Researcher: The target is a PIN domain nuclease from Bacteroidota: MKYVFIDTNIIVDLIGDRKPFSKYAIEIFTLAESKSLKLFTSSHTLATTYYILKSVMHDKALREVMSSMLEYVTVISVTEDIIRKSFRSKYSDVEDAIQIYCASTIPKMNCIVTRNTKDFKNSEIRALAPDQLLSEL

The starting nanobody, numbered sequentially rather than by an antibody scheme, is: QVQLVESGGGLVQAGGTLKLSCAASGSISDASVKAWYRQAPGKQRELVASIYFLGLTAYADSVKGRFTISKDNAENTLYLRMNSLKPEDTAVYYCKAFGYDYGRFEDYWGQGTQVTVSS

In silico complex, binder last:
Amino acid sequence: MKYVFIDTNIIVDLIGDRKPFSKYAIEIFTLAESKSLKLFTSSHTLATTYYILKSVMHDKALREVMSSMLEYVTVISVTEDIIRKSFRSKYSDVEDAIQIYCASTIPKMNCIVTRNTKDFKNSEIRALAPDQLLSEL
Amino acid sequence: QVQLVESGGGLVQAGGTLKLSCAASGSISDASVKAWYRQAPGKQRELVASIYFLGLTAYADSVKGRFTISKDNAENTLYLRMNSLKPEDTAVYYCKAFGYDYGRFEDYWGQGTQVTVSS
């Protein structure tokens, strides 16, 4: 079972049904349901996802679907230590640094899954696009 | 560009059944038909039902147990099966598609189909 950290865009693809990418997000979550993958994300990711989707989804429905999604994903808390490390980091985007440091708290973390792999090119944990992850399985 | 076509509305007696369909037509590469809304005379448009990943659904409390939303992903067609219809269900029913393009979400609405439930 591979440990995978998923970025905001994967969850937005899933919940927002963003074609053509939603099929990859659905497959990743199907593999989590079957215990082939263990999915992680950060508390920052969840807040950002809610902010993005609240502009286009009815609030009650959004809260229900995000709550349901949490049955598939382990949430890593963004701690003070992670924030301080992120501000001190050499990563060009502090939000990406937060994600990288959250993922790093899990020793068995295999990869970060994101459609924006260029944003994570200097990450200690390798970054894969959704289709790249699926092709390795 | 994106056009949503609702069908299946009509006049039905209380206790009856209707099945609404919403098909996307035109150039719709990034849009997904996802939810049903309704607007009764003199009221604001309200969410009726929505559908998400892995077959997850959400319903307004007033329709739970009576209405069923479903989707044909291959044809990008959204359905609403309405059982045990009540006069209070009388409204114009709209489907909603939404997509992500060029860094933003965009909403698309159908023109609506009238459902009238007589007592």

Modeller: Every structure and outcome here is a prediction, and none comes from measurement.

Researcher: What do p.Phe105Asn and p.Asp107Tyr do in the binder's CDR3 loop?

Modeller: They are predicted to weaken binding, so the starting design remains the reference. Neither design is placed reliably on the target, so contacts cannot explain the difference.

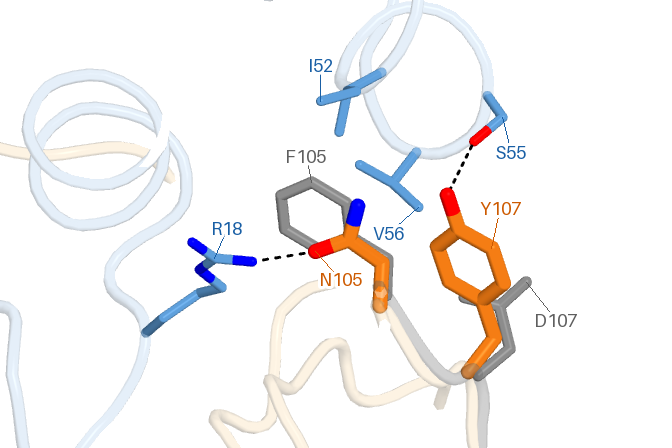
Mutations p.Phe105Asn and p.Asp107Tyr near target Arg18 and Val56, with the old binder overlaid on the new pose (old side chains gray, new ones orange, target residues blue). These views use one predicted model apiece and draw its polar contacts as dashes; the text follows the consensus of the predictions, so the two can differ.

Researcher: What about p.Asp30Asn and p.Ser32Asn in CDR1, with p.Phe53Met in CDR2?

Modeller: This variant is expected to reduce affinity. It removes a negative charge, enlarges a small polar residue and trades a ring for a flexible chain, but its position on the target stays uncertain.

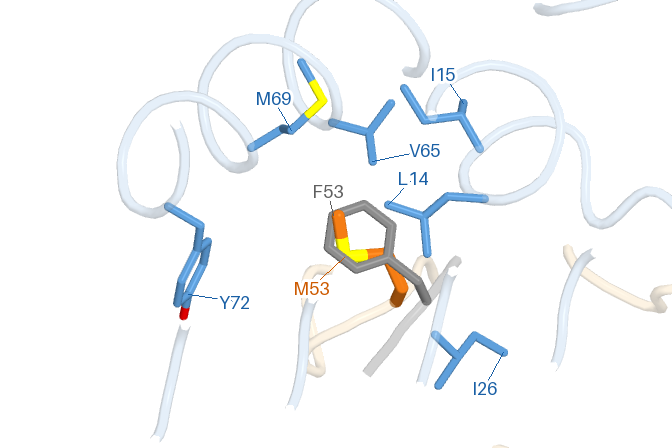
Mutation p.Phe53Met with target Leu14, Ile15, Val65 and Met69.

Researcher: And p.Leu56Pro in CDR2 with p.Phe105Tyr in CDR3?

Modeller: The pair is predicted to be deleterious. Proline restricts the backbone and tyrosine adds a hydroxyl, though without a trustworthy complex the cause is unclear.

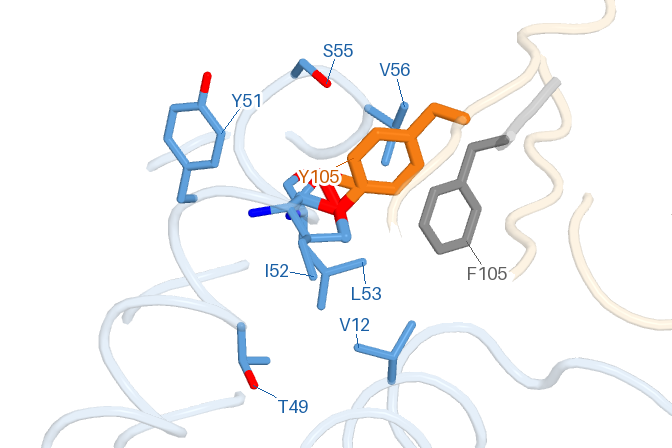
Mutation p.Phe105Tyr with target Val12, Ile52, Leu53 and Val56.

Researcher: Suppose CDR1 takes p.Ser32Arg and p.Lys34Phe.

Modeller: Weaker binding is predicted. The positive charge moves along the loop and bulk increases, with no dependable binding mode to interpret.

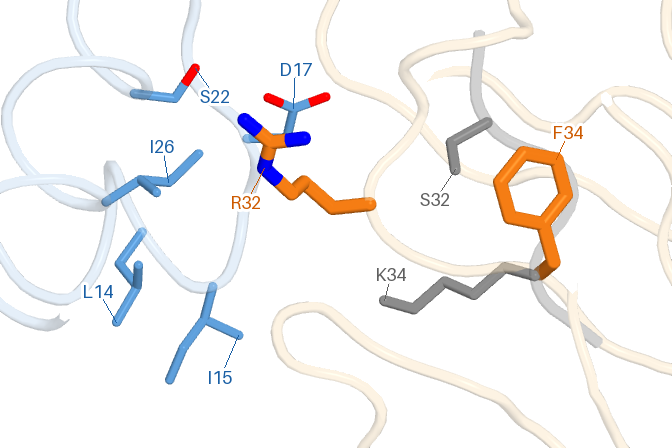
Mutations p.Ser32Arg and p.Lys34Phe near target Ile15 and Asp17, with the old binder overlaid on the new pose.

Researcher: How do p.Ser50Lys and p.Leu54Tyr in CDR2 fare alongside p.Phe105Leu?

Modeller: They are predicted to be damaging. CDR2 gains a charge and a ring while CDR3 loses a ring, but the interface remains too uncertain to say which matters.

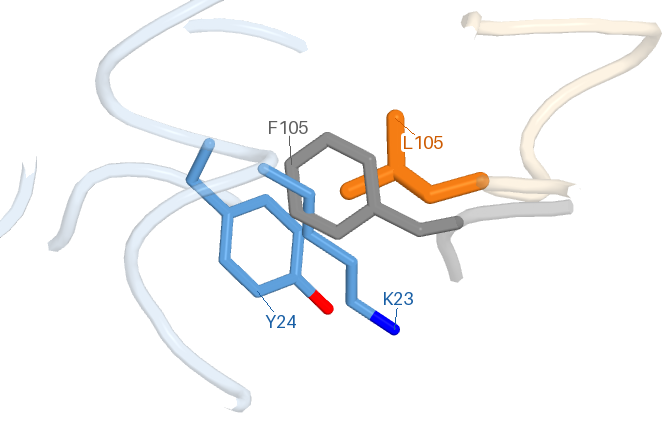
Mutation p.Phe105Leu near target Lys23 and Tyr24, with the old binder overlaid on the new pose.

Researcher: What happens with p.Phe53Ala and p.Leu54Lys?

Modeller: Affinity is expected to fall. Two large hydrophobic side chains leave CDR2, which might remove useful surface, although there are no reliable contacts to confirm that.

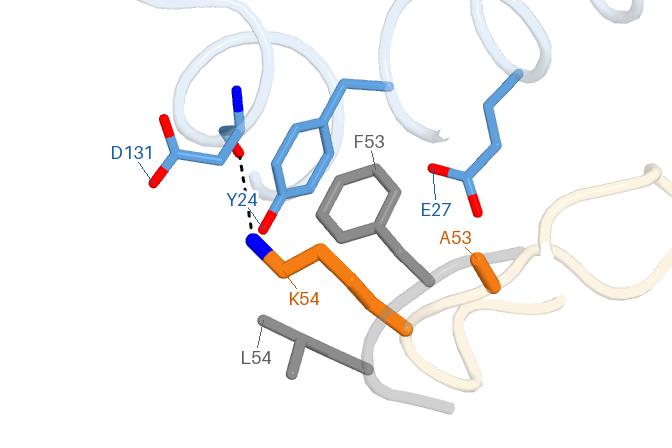
Mutations p.Phe53Ala and p.Leu54Lys near target Tyr24, Glu27 and Asp131, with the old binder overlaid on the new pose.

Researcher: What about p.Tyr52Phe in CDR2 with p.Asp101Val in CDR3?

Modeller: These are predicted to strengthen binding, and the variant becomes the reference. The nanobody now has a well-defined position, with its Phe52 against target Met57, Ala61 and Val65. That nonpolar patch plausibly prefers a ring with no hydroxyl to bury. Binder Val101 makes no consistent contact, but removing the charge could help indirectly, so neither mutation gets sole credit.

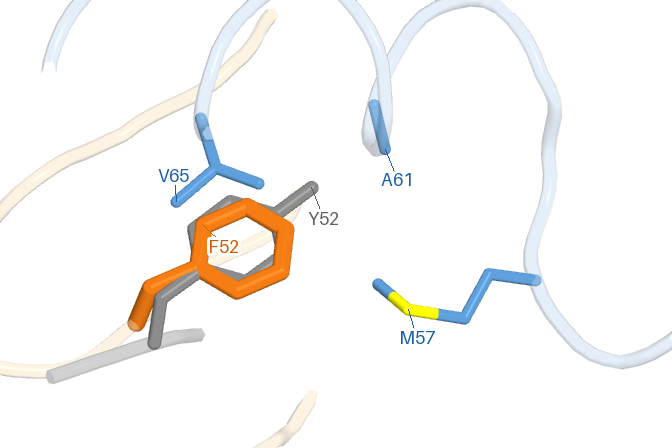
Mutation p.Tyr52Phe with target Met57, Ala61 and Val65.

Researcher: On that reference, what do p.Ser32Tyr, p.Phe52Asp and the CDR3 mutation p.Tyr100His do?

Modeller: They are expected to reduce affinity sharply, and the placement becomes uncertain. In the reference, binder Ser32 hydrogen-bonds to target Asp17, and binder Tyr100 lies against target Arg18. Both contacts could suffer, and aspartate at binder position 52 would bring a charge into the nonpolar patch, where shedding its water is costly.

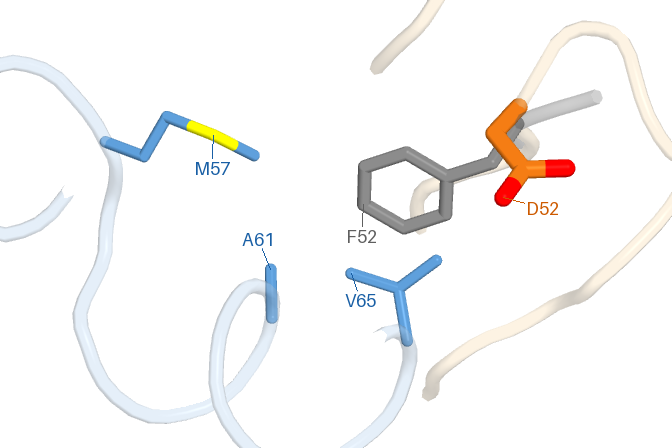
Mutation p.Phe52Asp near target Met57, Ala61 and Val65, with the variant overlaid on the earlier pose.

Researcher: And two lysines, p.Ser32Lys and p.Tyr100Lys?

Modeller: The combination is predicted to be highly damaging, leaving no clear binding mode. Lysine might seem to suit target Asp17, but it may be too long for the serine's place. The other lysine replaces a ring beside target Arg18 with a like charge, which could repel.

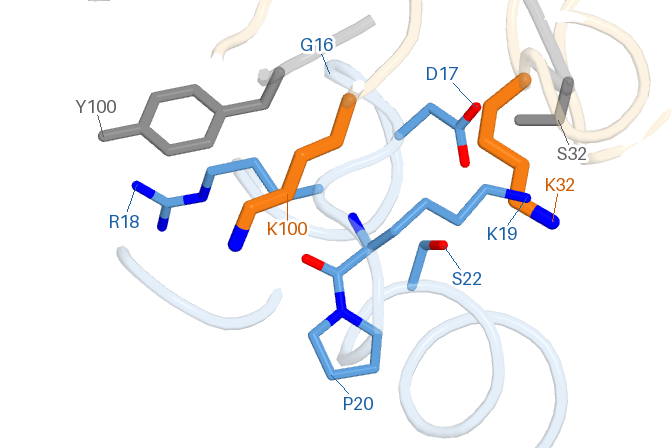
Mutations p.Ser32Lys and p.Tyr100Lys near target Asp17, Arg18 and Lys19, with the variant overlaid on the earlier pose.

Researcher: Consider p.Asp30Ser and p.Ala31Ile in CDR1, plus the reversion p.Phe52Tyr.

Modeller: Binding is predicted to weaken, and the complex is no longer well defined. In the reference, the backbone of binder Asp30 hydrogen-bonds to target Lys19, while binder Ala31 has no lasting contact. Returning a hydroxyl to the nonpolar patch is a plausible cost, though the CDR1 mutations may contribute.

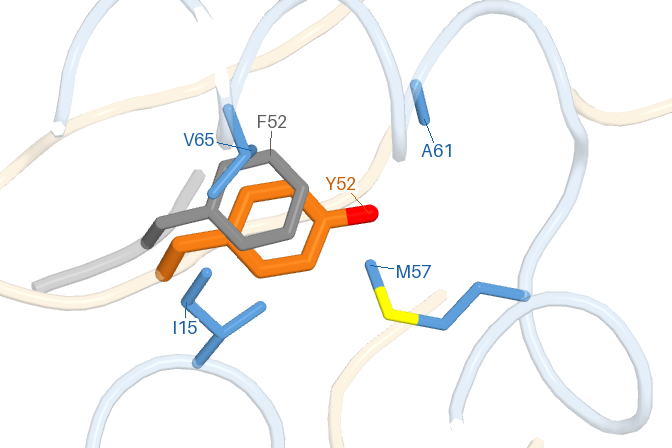
Mutation p.Phe52Tyr with target Ile15, Met57, Ala61 and Val65.

Researcher: What follows from p.Leu54Ile in CDR2 and p.Phe98Asp in CDR3?

Modeller: A large loss of affinity is expected, with no reliable placement. Binder Leu54 normally rests on target Phe29 and Tyr72, and binder Phe98 covers target Gly16. Isoleucine branches closer to the backbone and may fit those rings less well, while aspartate puts a charge where nonpolar cover seems preferred.

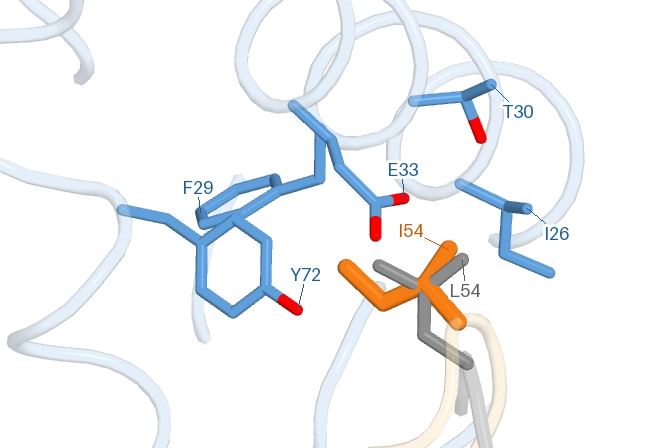
Mutation p.Leu54Ile with target Ile26, Phe29 and Tyr72.

Researcher: How about p.Ser32Phe with p.Phe53Trp and p.Thr57Asp in CDR2?

Modeller: This set is predicted to be strongly deleterious, and again the pose becomes doubtful. The reference's Phe53 sits among target Leu14, Ile15, Val65 and Met69, and its Thr57 grazes target Glu64. Larger side chains may crowd that hydrophobic surface and target Asp17, while the new aspartate could repel the glutamate.

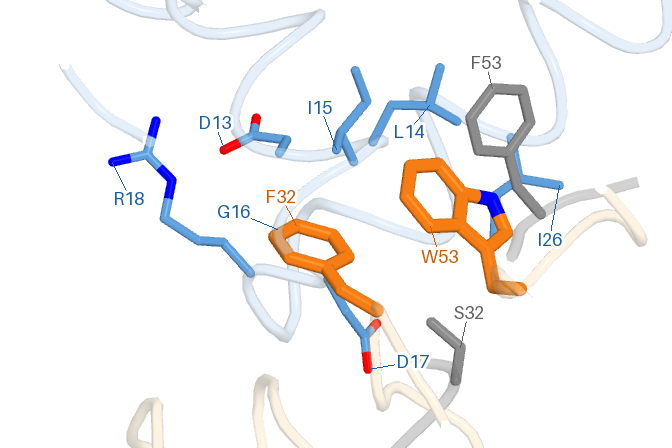
Mutations p.Phe53Trp and p.Ser32Phe near target Leu14, Ile15 and Asp17, with the variant overlaid on the earlier pose.

Researcher: And p.Phe53Pro with p.Phe98Leu?

Modeller: They are expected to enhance affinity greatly, and both enter the reference. Binder Pro53 keeps the contact with target Leu14 and meets Asp17 and Ile26 in place of Ile15, Val65 and Met69. Binder Leu98 still covers target Gly16 and also reaches Val56.

Elsewhere, binder Lys34 gains a hydrogen bond to the backbone of target Ile15 and a contact with Met57, while binder Phe52 now also meets target Ile15. Smaller side chains may let their neighbours settle closer, and proline may stiffen CDR2, but the two contributions cannot be separated.

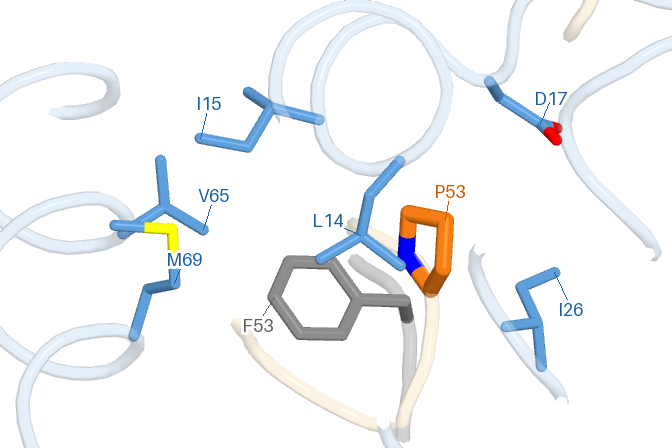
Mutation p.Phe53Pro with target Leu14, Ile15, Asp17, Ile26, Val65 and Met69.

Researcher: What do p.Ile28Thr in CDR1 and p.Tyr100Phe and p.Asp107Asn in CDR3 do?

Modeller: Together they are predicted to be beneficial, and all three carry forward. Binder Asp107 only brushes target Val56, whereas Asn107 hydrogen-bonds to its backbone. An amide can donate a hydrogen bond that a carboxylate cannot, which may explain the gain. Binder Phe100 stays against target Arg18 without the tyrosine's hydrogen bond, and binder Lys34 loses its contact with target Met57. Neither residue at binder position 28 engages the target consistently.

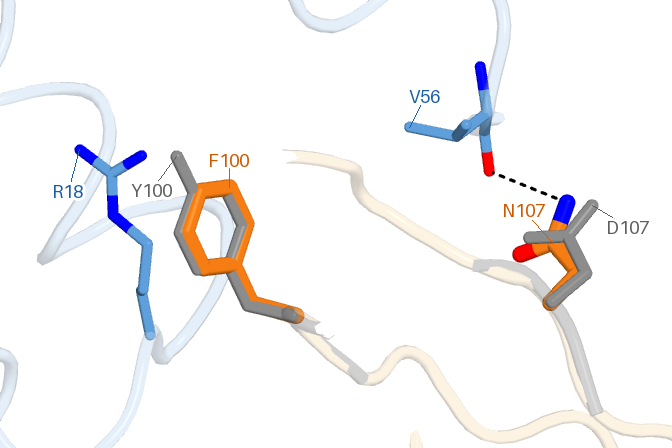
Mutations p.Tyr100Phe and p.Asp107Asn with target Arg18 and Val56.

Researcher: Suppose CDR2 takes p.Gly55Asp while CDR3 takes p.Gly103Asp and p.Phe105Val.

Modeller: That is predicted to weaken binding, so the reference stands. Binder Phe105 spans target Val12, Gly16, Arg18, Leu53 and Val56, of which valine retains only Val56. Binder Phe100 picks up target Val12 and Gly16, binder Leu98 trades target Gly16 for Met57, and binder Tyr37 loses target His58. The rearrangement apparently fails to replace the ring. Neither the glycines nor the aspartates make persistent contacts, but the substitutions could alter loop shape.

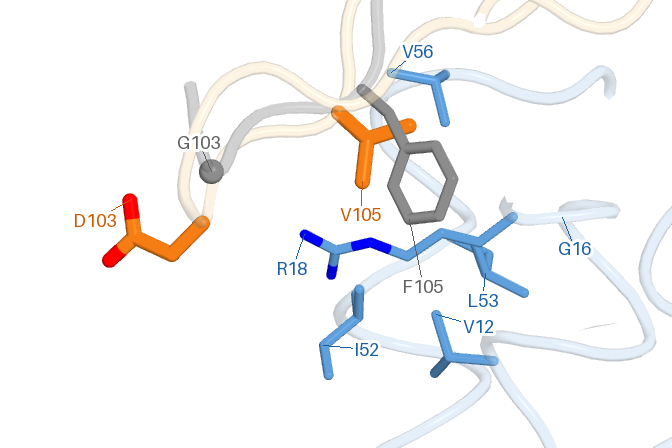
Mutations p.Phe105Val and p.Gly103Asp with target Val12, Gly16, Arg18, Leu53 and Val56.

Researcher: What about p.Ser29Thr and p.Ser32Thr in CDR1, with p.Tyr59Phe in CDR2?

Modeller: The variant is predicted to be roughly neutral and is not carried forward. Binder Thr32 still touches target Asp17 but lacks the serine's hydrogen bond, suggesting that small size matters more here than that bond. Binder position 29 still has no regular partner, and either ring at position 59 only skims target Lys60 and Glu64.

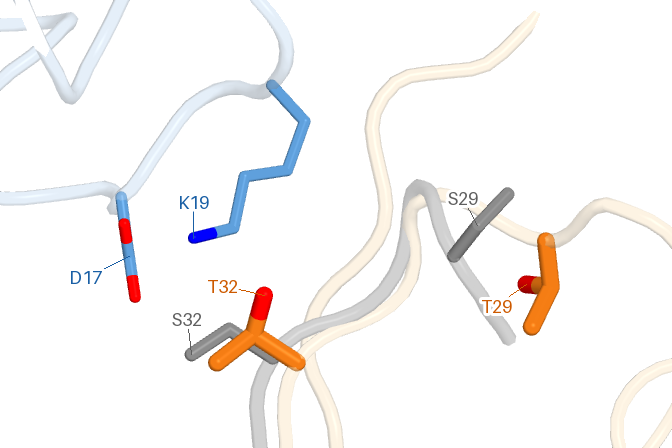
Mutations p.Ser32Thr and p.Ser29Thr with target Asp17 and Lys19.

Researcher: And p.Phe52Asp with p.Phe100Glu?

Modeller: Much weaker binding is predicted, and the nanobody loses its defined position. Binder Phe52 otherwise lies against target Ile15, Met57, Ala61 and Val65, probably a poor setting for a carboxylate. Glutamate could in principle pair with target Arg18, where binder Phe100 rests, but any such attraction does not rescue this variant.

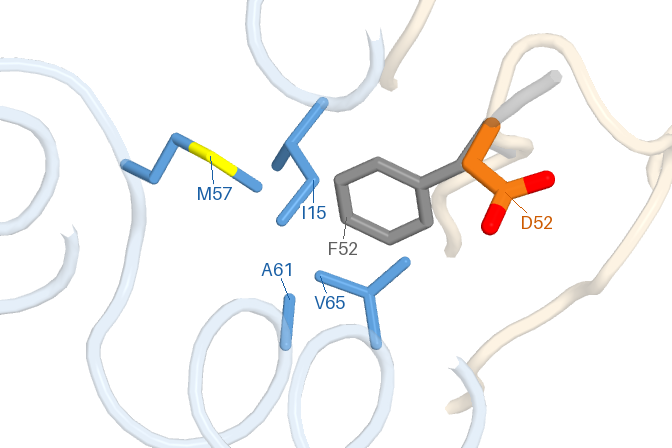
Mutation p.Phe52Asp with target Ile15, Met57, Ala61 and Val65.

Researcher: Which design is best overall?

Modeller: The one carrying p.Ile28Thr, p.Tyr52Phe, p.Phe53Pro, p.Phe98Leu, p.Tyr100Phe, p.Asp101Val and p.Asp107Asn. It is predicted to bind far more strongly than the start, with a confidently modelled interface.

Its sequence is: QVQLVESGGGLVQAGGTLKLSCAASGSTSDASVKAWYRQAPGKQRELVASIFPLGLTAYADSVKGRFTISKDNAENTLYLRMNSLKPEDTAVYYCKALGFVYGRFENYWGQGTQVTVSS

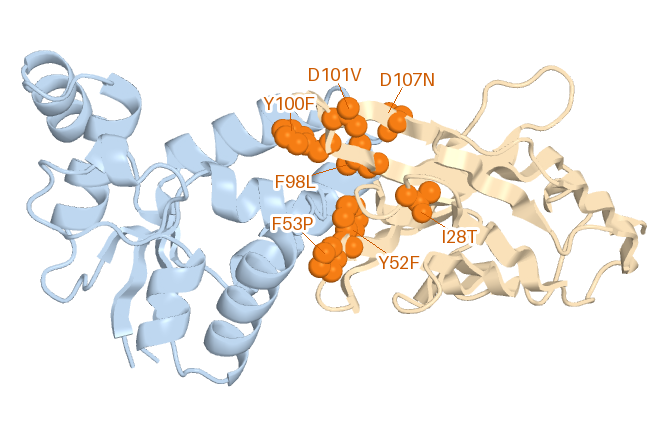
The whole final complex, with the target pale blue, the binder pale orange and side chains that differ from the start as orange spheres.

Researcher: What does this target want from a binder?

Modeller: The predictions favor a nonpolar CDR2 against the target's helices. Binder Phe52 covers the patch around target Met57 and Val65, compact Pro53 meets target Leu14 and Ile26, and binder Leu54 and Leu56 extend the contact to target Phe29, Tyr72 and Ser68. In CDR3 they favor Leu98 over target Gly16 and Val56, an aromatic ring at position 100 beside target Arg18, and the broad reach of binder Phe105.

Polar contacts surround this core in the model. Binder Lys34 hydrogen-bonds to the backbone of target Ile15, and binder Lys96 and Asn107 to that of target Val56. Binder position 32 suits a small residue, serine or threonine, beside target Asp17. In the binder's framework, Tyr37 and Leu47 rest on target His58, while Asp61 and Lys71 form salt bridges with target Lys60 and Asp17 respectively, though no variant tests those framework positions.

The predictions disfavor variants with a charge at binder positions 52, 54, 98 or 100, a bulky residue at 32, a hydroxyl on the ring at 52, or a small side chain at 105. Because every variant combines mutations, each of these single-position preferences remains an inference.